# Fitting a minibinder around an arginine on a dehydrogenase

An arginine sat on a helix of the target, a dehydrogenase, among aromatic and aliphatic side chains. Arginine offers a binder both a charged tip for hydrogen bonds and a hydrocarbon stem to lean on, and the starting design, an 88-residue minibinder, made both kinds of contact.

Target sequence, possibly one domain of the protein: MRKVLLLIGFNLLFLNVNAQTDDKSSDWHQIEKTLNLYIDGVGTSDSVKVSKSFHDSWQLKYLEDDQQLNIIKKAKYMKRFNTAPHAKSSNWSGRIVFIDVTNTAAVAKVEISTSKLLFTDYFNLMKTKDGWFLVDKISTRTPHKTVEVPATKSK

Starting binder: DKDTGGLSLLLDSPSFGPDEYYDALVVIVAVAKKNPNDPEAIKAVAKAYPKVDIGEIEKLVKNYKEILSPKAYKRIMKVIKLIKKVKK

Folding the sequences together gives this model.
Amino acid sequence: MRKVLLLIGFNLLFLNVNAQTDDKSSDWHQIEKTLNLYIDGVGTSDSVKVSKSFHDSWQLKYLEDDQQLNIIKKAKYMKRFNTAPHAKSSNWSGRIVFIDVTNTAAVAKVEISTSKLLFTDYFNLMKTKDGWFLVDKISTRTPHKTVEVPATKSK
Amino acid sequence: DKDTGGLSLLLDSPSFGPDEYYDALVVIVAVAKKNPNDPEAIKAVAKAYPKVDIGEIEKLVKNYKEILSPKAYKRIMKVIKLIKKVKK
């Protein structure tokens, strides 16, 4: 009787430790899935995948060439993706650089590379009752090499 | 300039695959910012990108109609229409 109670008590404690570890590992895994929906969706122009990665409150803050800050919300941003999905080009890649999660909040850095440009994306994520979603993005682009514009006559 | 709303997002579009289409888009935007009626620039763009289907660039830019400022959209669409006439 006492040995059985000790074995049950030890197993319950062991399960609790595993559950706590699995919850944190589950958060990282869920965030990775959300980021991969975005990466794959963008790389294939798949509006369904991109939209699924976003919370309805999602916004992008971006700079114009004159460094004027603009904000675009999810519904208008999604208008960029109104073609049928296509295969990724051979020179297109995306990767998750890091994820940092604390409780129901996270940040992530994603790099998307085309043949011409490296996009650096910084995301904030929140854990809602429906899971982890991207709630905003800021980003910048960096040329891989000097991009020559053959007919730059804008003077 | 203050009439450039949404141009940075257009140039960040991830939905263009081929490099020559992106290069053409960059030049079209530059022409539209400078002078969308410059006949020498229009001819130069048409000649520089003979394999680019301008109709595909037009479709992309139309997706950005609500993102671009009205002036930026109108100027880019003017350049596209003039290129289509020259390439015909």

That arginine, R80, met the binder's first and fourth helices, while the second helix lay along target S115, K116 and L117. All structures and binding outcomes here were computed rather than measured. Each variant was compared with its parent sequence, the best design up to that point.

## G6K/L11T/Y22M

G6K/L11T/Y22M was expected to lower affinity. In the parent, the backbone of loop residue G6 hydrogen-bonded to target E64, Y22 in helix 2 rested on target L117, and L11 in helix 1 grazed that same leucine. The variant could not be placed reliably, leaving the cause uncertain, and it was dropped.

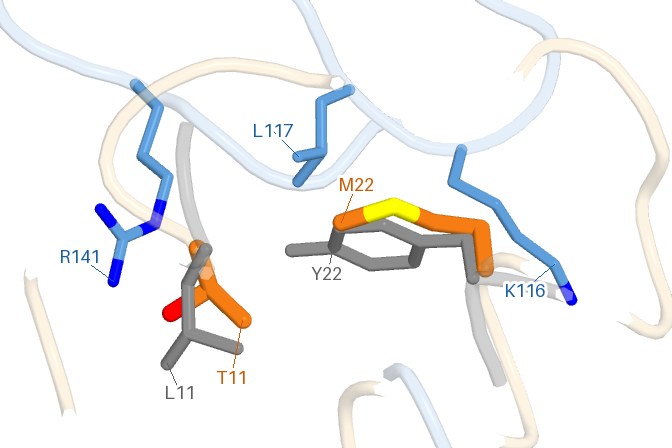
Y22M and L11T overlaid on the parent's pose, with old side chains gray, new ones orange, and target K116, L117 and R141 blue. Here and below, any dashes link polar atoms that lie close in one sampled model; only those that persist from model to model count as bonds in the text.

## K2N/S13A/A30E

Given K2N/S13A/A30E, the variant was predicted to surpass its parent. In the loops, N2 brushed target Q68, and A13, like the serine, only skimmed target R80. E30 in helix 2 reached target V149.

The binder also shifted, settling L11 onto target L117 and pairing D12 with target K137. That rearrangement may have mattered more than any one side chain. All three substitutions were kept.

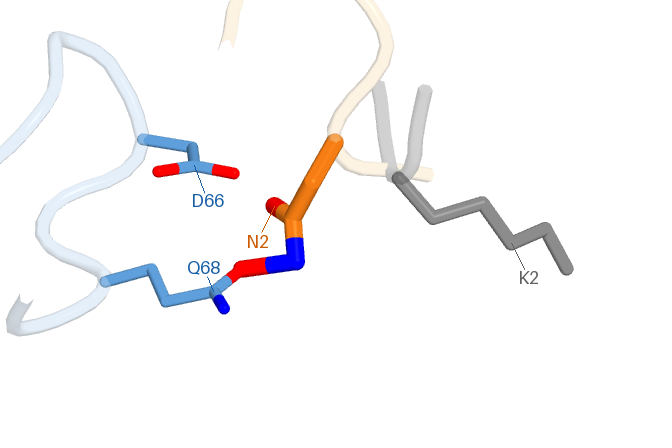
K2N beside target D66 and Q68.

## P18D/V27D

With P18D/V27D included, the binder was expected to outbind its parent. In helix 2, V27 had leaned on target P150, whereas D27 formed a salt bridge with target K116. Loop residue D18 only grazed target S89, so matching the lysine with an acid seemed the likelier explanation. Both were carried forward.

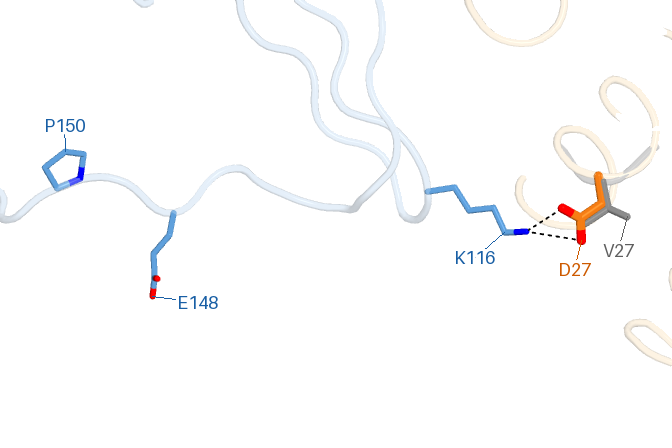
V27D with target K116, E148 and P150.

## F16L/D19E

With F16L/D19E, predicted affinity fell. D19 in helix 2 had hydrogen-bonded to target S89 and to both the side chain and backbone of target N91. Of those bonds, E19 kept only the one to the N91 side chain, suggesting that glutamate was too long. Loop position 16 skimmed target H86 either way. The parent sequence stayed.

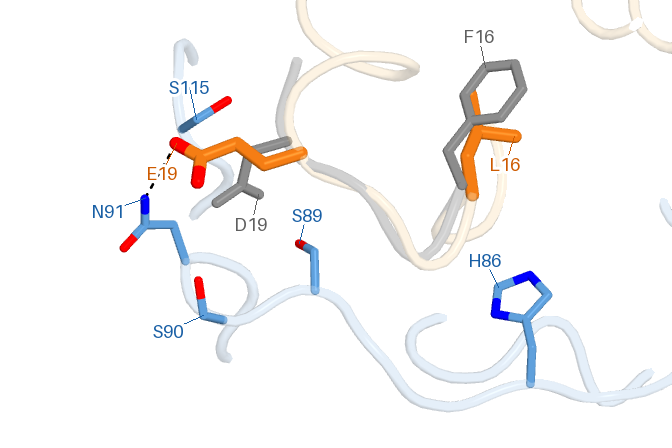
D19E and F16L near target H86, S89, N91 and S115.

## S8K/P14Y

The prediction for S8K/P14Y was a large setback. S8 in helix 1 had hydrogen-bonded to target E64 and R141; lysine gave up those bonds and paired with target D65. Loop residue P14 had rested on target W92, but tyrosine found no stable partner. The binder shifted, perhaps because neither larger residue fitted, and the variant was discarded.

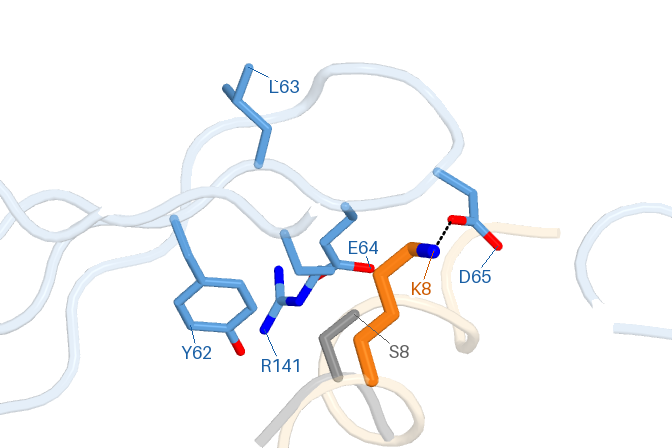
S8K with target Y62, E64, D65 and R141.

## N2H/D23S

For N2H/D23S, modelled binding was about unchanged. H2 lost the asparagine's hydrogen bond to target Q68. In helix 2, S23 bonded to target S115 and lay against target K116 just as aspartate had, so a charge there appeared dispensable. Neither substitution was adopted.

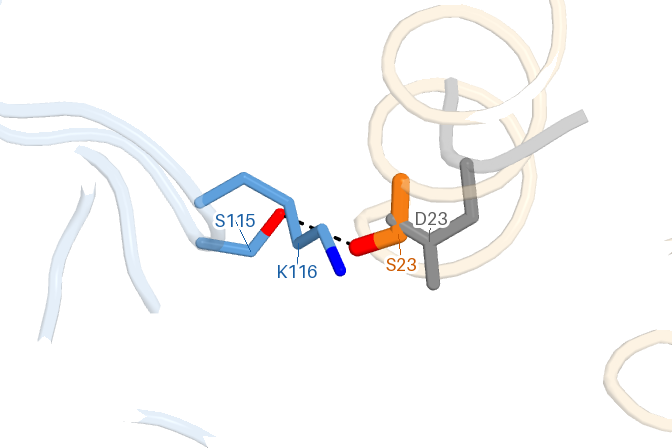
D23S beside target S115 and K116.

## D3K/K34R/Y64F

D3K/K34R/Y64F was expected to raise affinity. Loop position 3 still had no lasting contact, R34 in helix 2 reached target T152, and F64 in helix 4 stayed against target R80 without the tyrosine's hydrogen bond.

Elsewhere, binder A13 settled on target F81, and backbone hydrogen bonds linked binder L9 and P14 to target R80 and H86, respectively. The benefit may therefore have been indirect. This variant became the parent sequence.

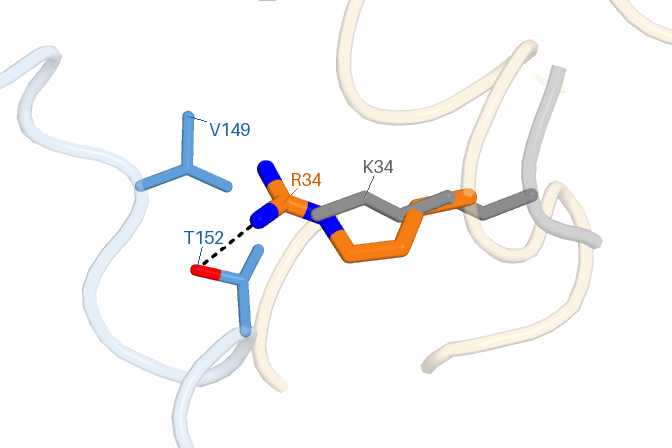
K34R near target V149 and T152.

## A13S/N63A/F64K

Given A13S/N63A/F64K, the variant was predicted to fall short of its parent. A13 had nestled against target V42 and F81 with a backbone bond to target R80. Serine kept only V42, plausibly because a hydroxyl suited that nonpolar patch poorly. In helix 4, A63 and K64 still met target N82 and R80, though lysine put a positive charge near the arginine. The variant was dropped.

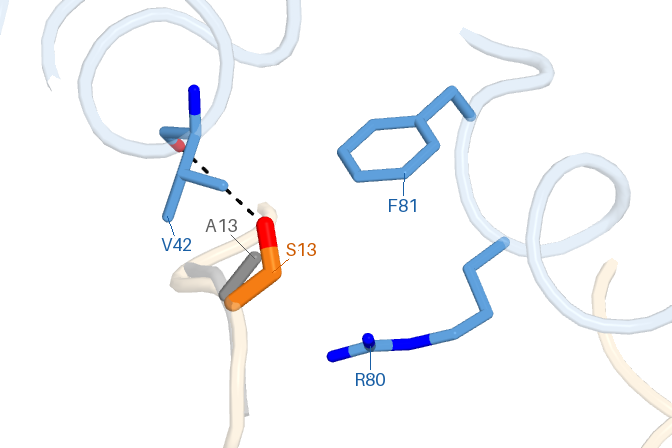
A13S with target V42, R80 and F81.

## D12L/D19H/E30I

Carrying D12L/D19H/E30I, the binder was expected to underperform its parent by a wide margin. In helix 1, L12 traded a hydrogen bond to target Y77 and a salt bridge to target K137 for contact with target Y62 and F119. H19 lost the bonds to target S89 and N91.

I30 removed an acid from beside target D65 and touched target V149, but that apparently could not repay the polar losses. None was kept.

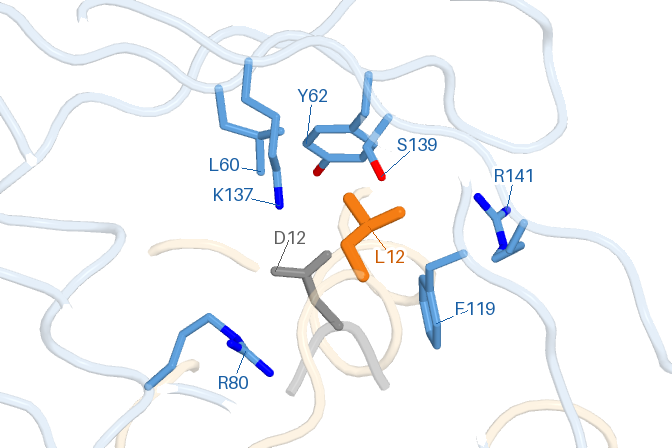
D12L among target Y62, R80, F119 and K137.

## L9F/A13Q

With L9F/A13Q, predicted affinity fell sharply. In helix 1, F9 kept the leucine's contacts with target Y62 and I72 and added target L60, Y77 and R80. Q13, however, lost target V42 and F81, and the binder shifted, breaking hydrogen bonds made by its S8 and D12. Extra bulk may have bought local contact at the cost of overall fit. The parent sequence stood.

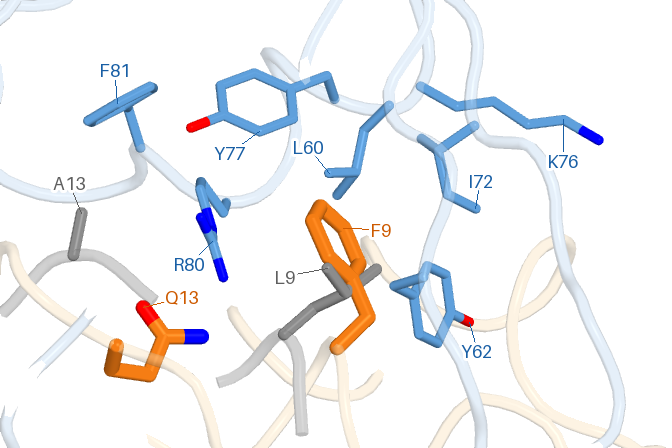
L9F and A13Q with target Y62, I72, Y77, R80 and F81.

## F16Y/E40P

F16Y/E40P amounted to a predicted setback. Position 16 still only brushed target H86, and position 40 in helix 3 had no stable target contact, so neither directly explained the result. Binder A13 lost its hold on target V42, R80 and F81, conceivably through a change in the binder's shape. The variant was set aside.

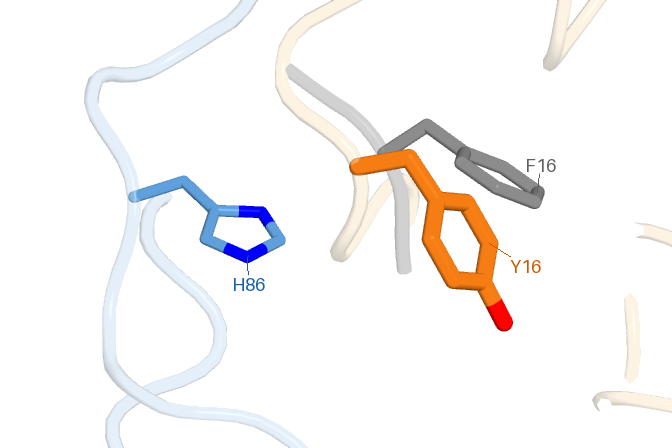
F16Y beside target H86.

## D12Y/R34K/F64Y

For D12Y/R34K/F64Y, computed binding was roughly unchanged. Y12 gave up target Y77 and K137 but lay against target Y62 and F119 and hydrogen-bonded to target S139. K34 let go of target T152, while Y64 regained its bond to target R80. Gains and losses seemed to cancel, suggesting that position 12 did not strictly need an acid. The parent was retained.

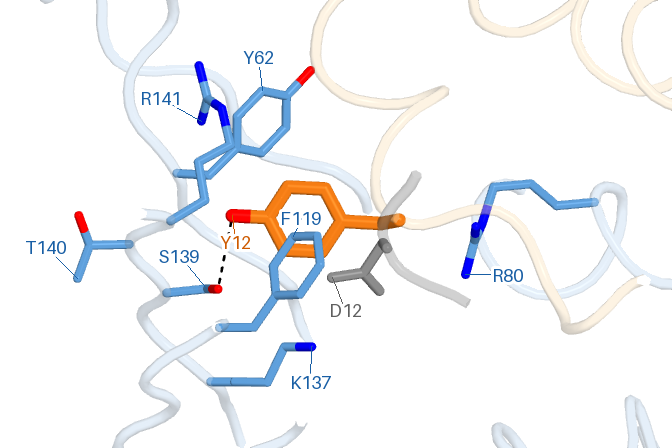
D12Y among target Y62, F119, K137 and S139.

## L10M/P39K

L10M/P39K was expected to raise affinity. In helix 1, L10 had only grazed target R80, whereas M10 made a backbone hydrogen bond to it. Position 39 in helix 3 had no lasting contact either way.

Binder L9, P14 and S15 gained contacts with target Y77, H86 and T83, respectively, hinting at better seating of the whole segment. Both substitutions were carried forward.

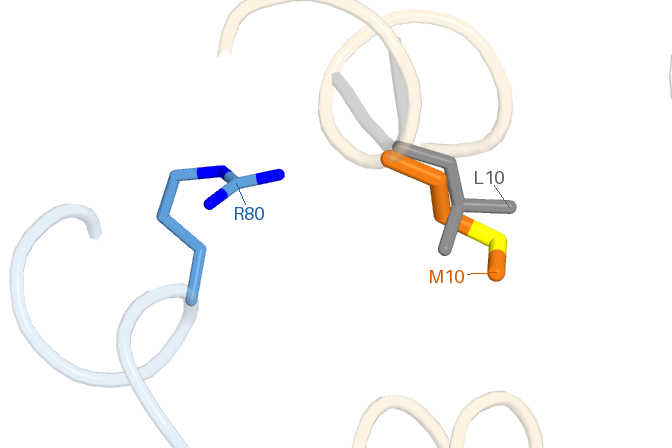
L10M beside target R80.

## L9M/L11E/N63D

Given L9M/L11E/N63D, the variant was expected to bind less well than its parent. M9 reached target L60 but lost target I72 and the backbone bond to target R80. E11 added a salt bridge to target R141, yet binder S8 lost its bond to that arginine, possibly through competition. D63 stayed against target N82. The variant was dropped.

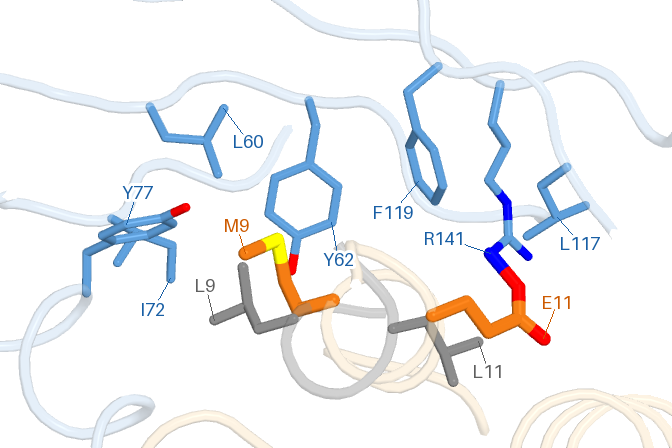
L9M and L11E with target L60, Y62, I72, L117 and R141.

## G17V/E66R

With G17V/E66R included, the binder was predicted to lag far behind its parent. E66 in helix 4 had formed a salt bridge with target K79, which the like-charged arginine scarcely contacted. V17 pressed on target H86 but may have strained a loop suited to glycine. Either could have been responsible, and neither was kept.

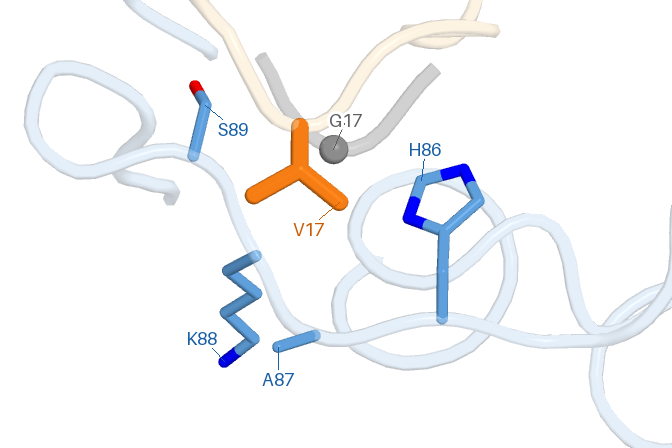
G17V near target H86, A87, K88 and S89.

## K33E/N63Y/F64Y

With K33E/N63Y/F64Y, predicted affinity stayed about where it was. K33 in helix 2 had paired with target D65 while sitting near the positive target R141; E33 paired with R141 instead. Y63 bonded to the backbone of target K79, and Y64 stayed on target R80. The binder shifted and its S8, L9 and M10 lost contacts, perhaps offsetting the gains. The parent remained.

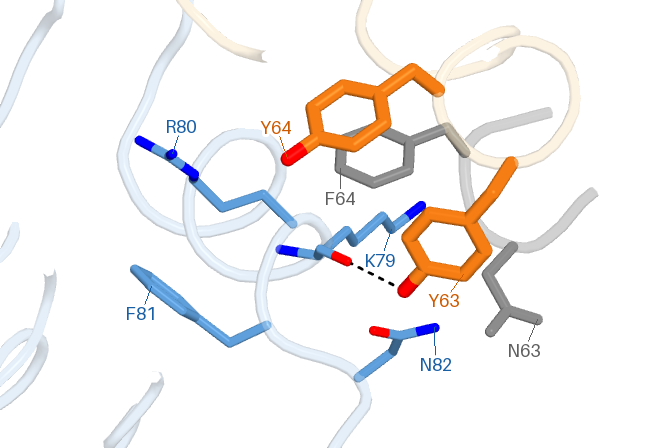
N63Y and F64Y with target K79, R80, F81 and N82.

## What this target wants from a binder

The best design was the L10M/P39K variant, which also carried K2N/S13A/A30E, P18D/V27D and D3K/K34R/Y64F. It was predicted to bind far better than the start, with a confidently modelled interface.

Final binder: DNKTGGLSLMLDAPSFGDDEYYDALVDIVEVAKRNPNDKEAIKAVAKAYPKVDIGEIEKLVKNFKEILSPKAYKRIMKVIKLIKKVKK

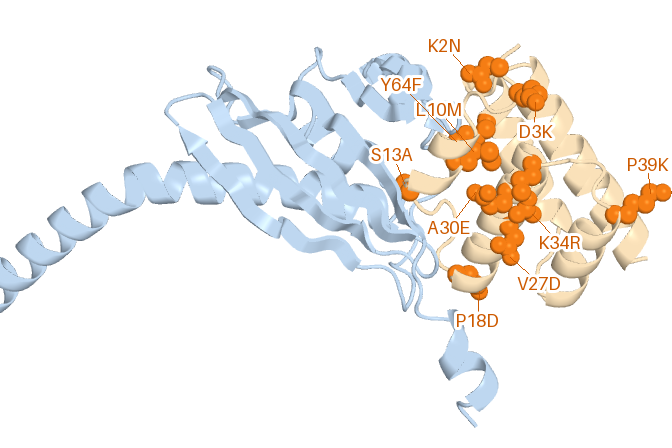
The final complex, with the target pale blue, the binder pale orange, and side chains that differ from the start as orange spheres.

Because substitutions always came in groups, preferences at single positions are inferences. The predictions favored a first helix and following loop held closely against target R80 by backbone hydrogen bonds. That segment used a small polar S8 for target E64 and R141, leucines at 9 and 11 for nonpolar surfaces, and compact A13 and P14 for target V42, F81 and W92. Position 12 accepted aspartate or tyrosine, both able to hydrogen-bond.

In helix 2, they favored short acids, with D19 facing target S89 and N91 and D27 facing target K116. In helix 4, they favored an aromatic residue at 64 against target R80 and an acid at 66 opposite target K79.

They disfavored variants with larger residues at binder positions 8, 13, 14, 17 or 19, replacements for L9, L11 or F16, or positive charges at 64 or 66. Several of those variants gained a local contact while disturbing others, so preserving the overall fit appeared to matter most.